User: What is the target, and where does the nanobody sit on it?

Target sequence: MQLGVYTTPHESGVEIHAILEGSVAEQAGLEAGDIILEAAGESLARPADLTGLVRQQRPGTLLPLFIRRDGDEREVLARFPPRST

Starting nanobody: EVQLVESGGGLVQPGGSLRLSCAASGFTLSDYNVAWFRQAPGKEREFVAESNTDGDPIYGASVVGRFTMSRDDSKNTVYLQMNSLRAEDTAVYYCAAFEDDDAINDILYWGQGTLVTVSS

Expert: The target is a PDZ domain-containing protein from Halomonadaceae, possibly just one domain of it. The site spans its N-terminal residues M1 to T8, the strand and loop from H17 to E21, and a helix bearing P47, L50, T51, V54 and R55. The binder's CDR3 pairs backbone to backbone with target L3, V5 and T7, while its framework covers target Y6, H17, A18 and L20. Numbering is sequential along each chain, not an antibody scheme. All structures and effects on binding here come from computation, not experiment.

User: What do E50A in CDR2 and N105D, D106T and I107T in CDR3 do?

Expert: Predicted affinity is lower, so the starting design remains the incumbent. Binder E50 originally hydrogen-bonds to target Y6, D106 rests against target P47, and N105 and I107 pair with the target strand. The candidate has no reliable pose, so the loss cannot be traced to one mutation.

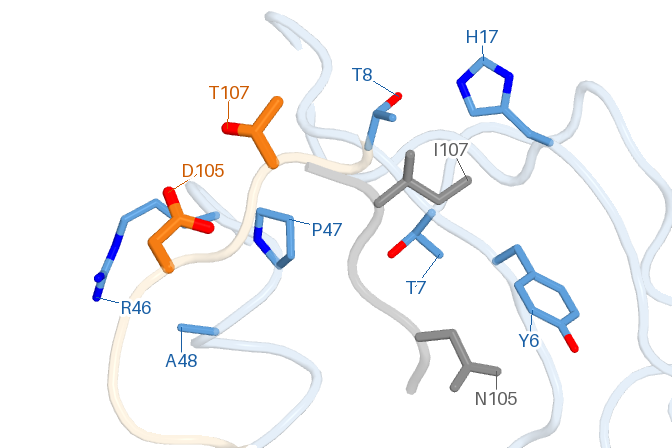
N105D and I107T laid onto the incumbent's pose near target Y6, T7 and T8, with old side chains gray, new ones orange and target residues blue. Here and below, any dashes link polar atoms that lie close in one sampled model; the description keeps to bonds found in a majority of the models.

User: What about D101E in CDR3?

Expert: Predicted affinity is essentially unchanged, and the incumbent stays. D101 only grazes target T51, whereas E101 makes a backbone hydrogen bond to target Q2. Binder I104 gains contact with T51, but N105 loses a hydrogen bond to target T7, so the changes may cancel.

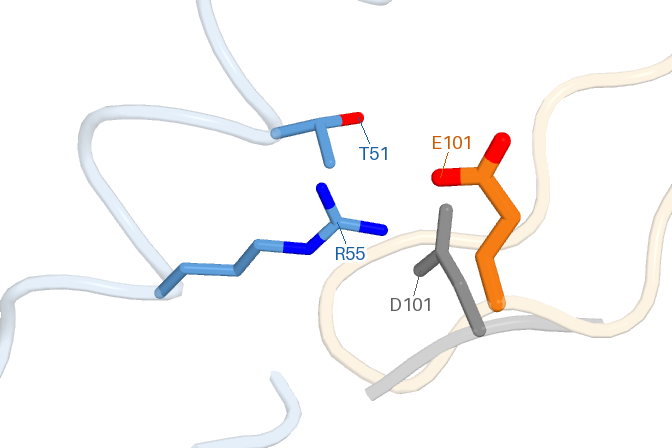
D101E beside target T51 and R55.

User: And E50K, F98Q, D100G and D102H?

Expert: They lower predicted affinity, leaving no dependable pose. D100 has no steady contact to lose, but binder E50 and F98 both engage target Y6, and D102 forms a salt bridge with target R55. Reversing a charge and removing an aromatic ring beside Y6 plausibly contribute.

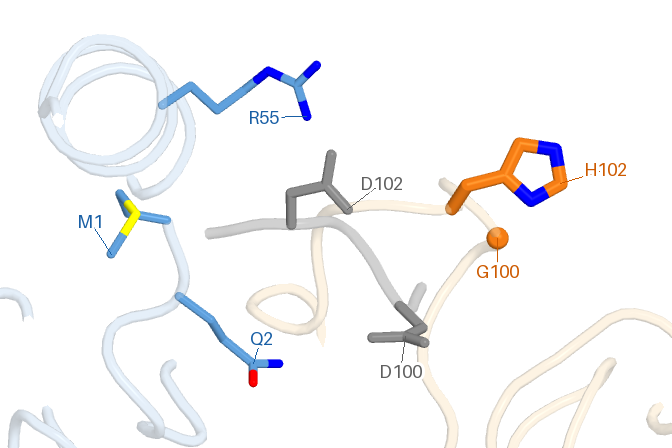
D102H and D100G laid onto the incumbent's pose near target M1, Q2 and R55.

User: How does A103L with I107N fare?

Expert: This candidate also has lower predicted affinity. In the incumbent, A103 nestles against target T51 and V54, and I107 against target Y6 and T8. Leucine might crowd the helix, and asparagine offers less nonpolar surface, but the new placement is uncertain.

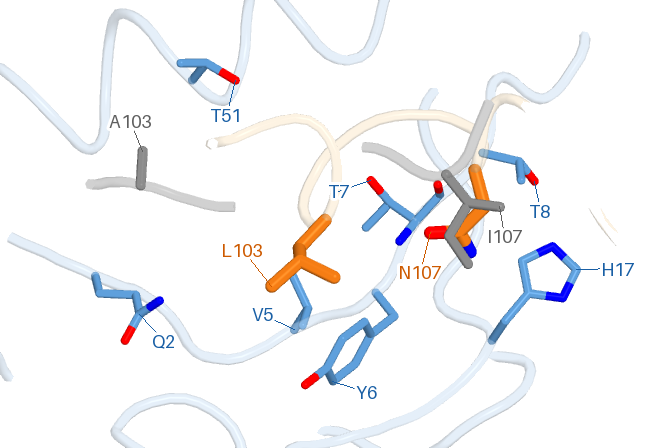
A103L and I107N laid onto the incumbent's pose near target Y6, T8 and T51.

User: What happens with D102Q and A103T?

Expert: Predicted affinity comes out lower. Glutamine lacks the charge that pairs D102 with target R55, and threonine adds a hydroxyl where alanine meets target V54. Without a trustworthy pose, neither is an established cause.

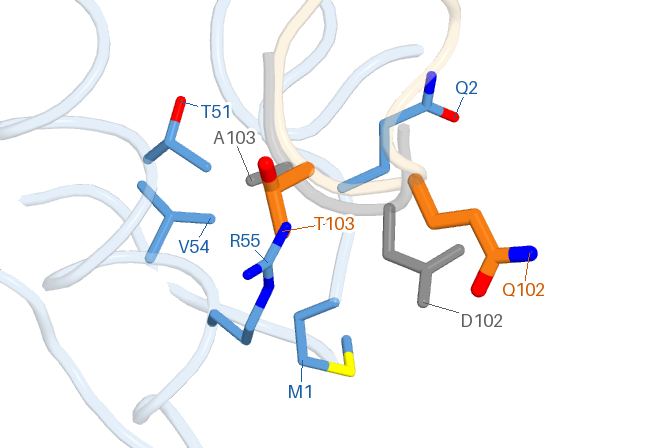
A103T and D102Q near target T51, V54 and R55.

User: And D101V alone?

Expert: Valine gives lower predicted affinity, with no settled pose. The aspartate's faint contact with target T51 does not explain this.

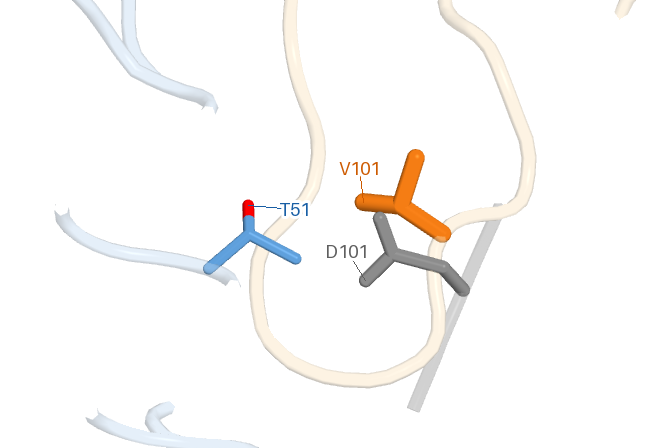
D101V beside target T51.

User: What about D101Q, I104K, N105D and I107E?

Expert: Together they lower predicted affinity. Binder I104 normally sits among hydrophobic target residues L3, V5, P47 and L50, while N105 and I107 lie against target Y6. Burying charges there is probably costly, although the candidate cannot be placed reliably.

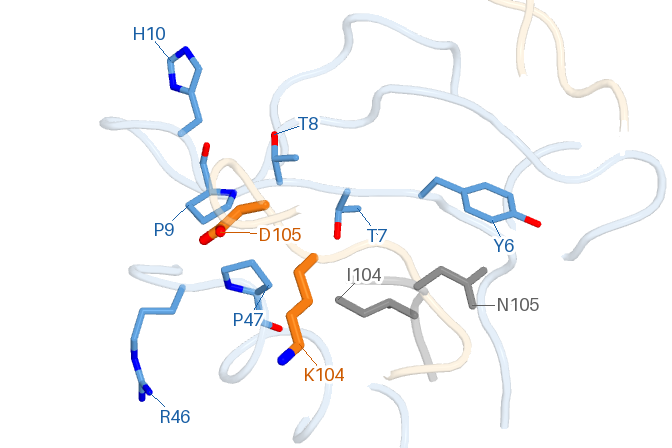
I104K and N105D laid onto the incumbent's pose near target Y6, T7 and P47.

User: How about D102P with I104M?

Expert: Predicted affinity is lower, and the pose is unresolved. Proline removes the salt bridge to target R55 and restricts the backbone, while methionine changes the shape that fills the hydrophobic pocket. Either could be responsible.

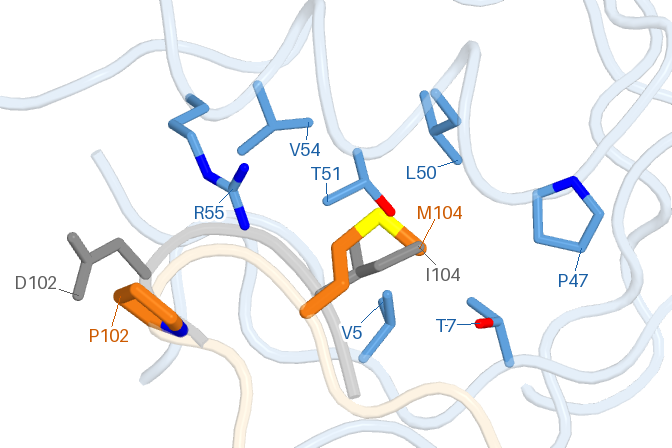
I104M and D102P near target V5, P47, L50 and R55.

User: What does D102G do?

Expert: Predicted affinity is far higher, and this candidate becomes the incumbent. Glycine gives up the salt bridge and only brushes target M1, Q2 and R55, and binder D106 loses its packing against target P47. In exchange, binder D100 hydrogen-bonds to target Q2, and D101 both touches and hydrogen-bonds to target T51. Glycine's backbone freedom probably lets its neighbours settle against the target.

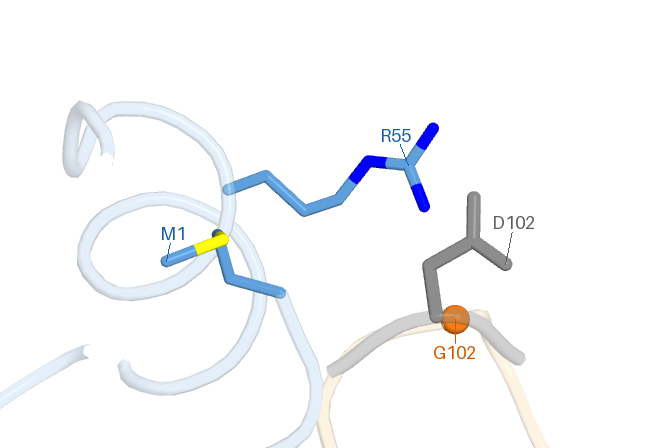
D102G near target M1 and R55.

User: From there, what about G102H and A103R?

Expert: The pair has far lower predicted affinity. H102 leans on target R55 and takes over A103's backbone bond to target L3. R103 leaves the helix for target Q2, G4, V5 and Y6, while binder D100 and D101 lose their hydrogen bonds. The larger residues seem to shift the loop into a poorer arrangement despite the new contacts.

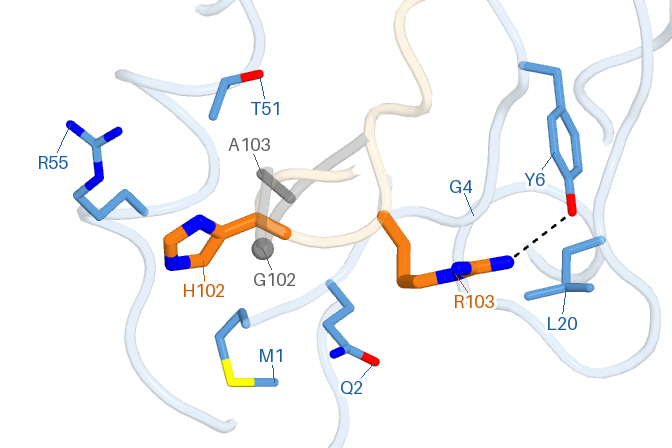
A103R and G102H near target Q2, G4, Y6 and R55.

User: And N105S?

Expert: Serine lowers predicted affinity. It keeps the backbone pairing with target V5 and T7 and the contact with Y6, but loses asparagine's additional hydrogen bonds to Q2, V5 and T7. It is probably too short to support that network.

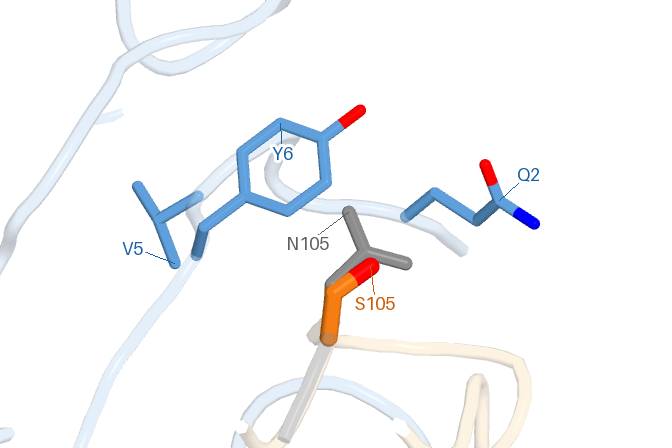
N105S beside target Q2, V5 and Y6.

User: What comes of I58L, D100F, A103V and L108R?

Expert: Predicted affinity stays about level, so none is adopted. L58 in CDR2 grazes target L20, F100 replaces a hydrogen bond to target Q2 with packing, V103 keeps alanine's contacts, and position 108 still has no steady partner. Binder I107 gains contact with target T7, but A61, I104 and N105 lose links to target E21, L50 and Q2, respectively. Gains and losses may offset each other.

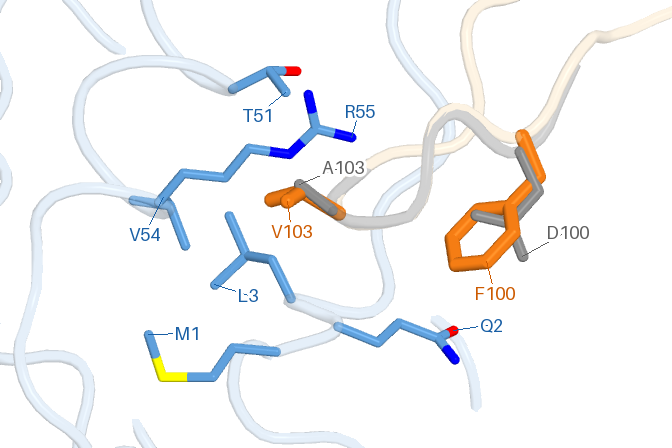
A103V and D100F near target Q2, T51 and V54.

User: What about L29I with D106I?

Expert: Higher predicted affinity makes this the incumbent. D106 only skims target T7 and P47, whereas I106 packs against the proline's nonpolar ring, though binder N105 loses a hydrogen bond to target V5. Position 29 in CDR1 has no steady contact either way, so D106I is the likelier contributor, but it is not tested alone.

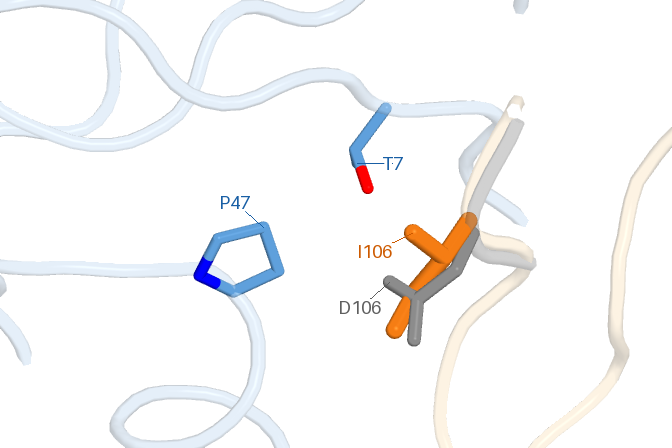
D106I beside target T7 and P47.

User: And D100Y, D101Y, I106L and I107P?

Expert: Predicted affinity is far lower, with no credible pose. The tyrosines replace aspartates that hydrogen-bond to target Q2 and T51, and leucine reshapes the side chain facing target P47. Proline lacks a backbone NH, so it may disrupt the pairing of position 107 with target T7. Their individual effects cannot be separated.

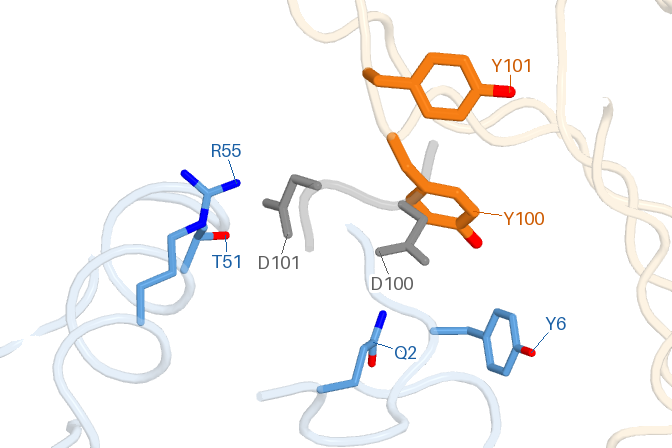
D101Y and D100Y laid onto the incumbent's pose near target Q2, T51 and R55.

User: How do G102T and N105E fare?

Expert: They give much lower predicted affinity. Threonine removes glycine's flexibility, and glutamate puts a longer, charged side chain where N105 meets target Q2 and Y6. Both are plausible causes, but the pose is too uncertain to tell.

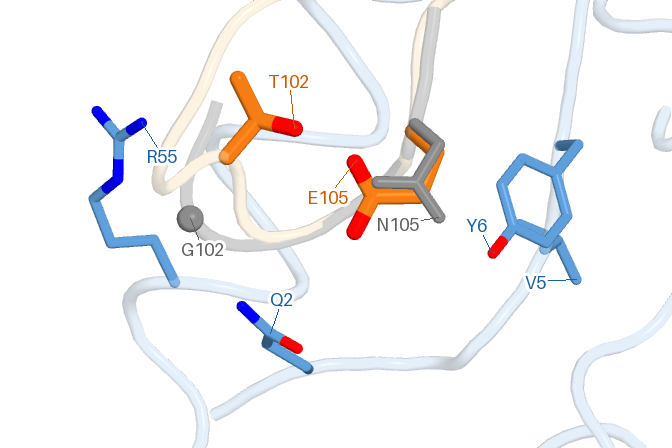
N105E and G102T near target Q2, V5, Y6 and R55.

User: What about N52D, D56R, I58L and A103V?

Expert: Predicted affinity is higher, and all four are kept. L58 packs against target L20, where I58 has no steady contact. V103 retains alanine's contacts with target L3, T51 and V54 and also reaches R55. CDR2 positions 52 and 56 have no steady partners before or after, and binder E46 now lies near the like-charged target E21. Added packing may help, but I58L and A103V also appear in an earlier candidate with no net gain, so the credit belongs to the set.

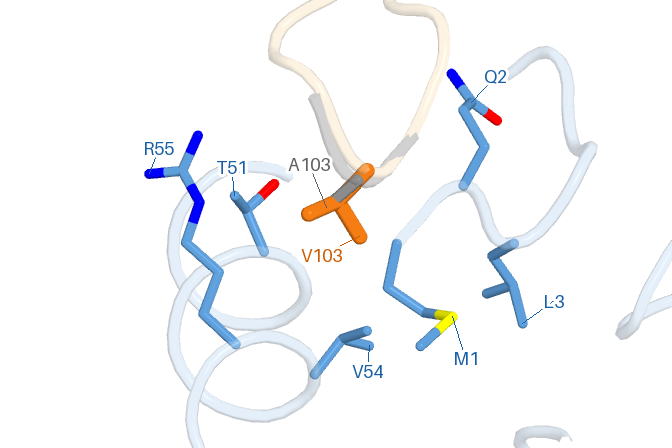
A103V near target L3, T51, V54 and R55.

User: Which design is best overall?

Expert: The one carrying L29I, N52D, D56R, I58L, D102G, A103V and D106I. Its predicted affinity is far higher than the starting design's, and its interface is modelled with confidence.

Final nanobody: EVQLVESGGGLVQPGGSLRLSCAASGFTISDYNVAWFRQAPGKEREFVAESDTDGRPLYGASVVGRFTMSRDDSKNTVYLQMNSLRAEDTAVYYCAAFEDDGVINIILYWGQGTLVTVSS

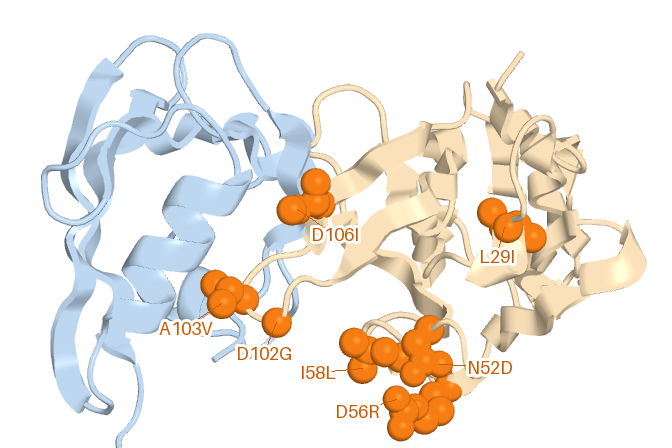
The whole final complex, with the target pale blue, the binder pale orange and side chains that differ from the start as orange spheres.

User: What does this target want from a binder?

Expert: The predictions favor a CDR3 whose positions 103, 105 and 107 pair with the backbone of target L3, V5 and T7. Single mutations give the clearest support for glycine at 102, even at the cost of a salt bridge, and for asparagine over serine at 105. Binder D100 and D101 add hydrogen bonds to target Q2 and T51.

The favored packing comes from alanine or valine at 103 against the helix, I104 in the hydrophobic pocket, I106 on target P47 and I107 on target Y6, T8 and H17. Binder F37, F47, F98 and E50 surround Y6, L58 meets target L20, and R45 and W110 hold H17.

The predictions disfavor valine at 101. They also argue against bulky residues at 102 and 103, charges at 104 and 105, and polar residues or proline at 107, though that evidence comes only from combined mutations.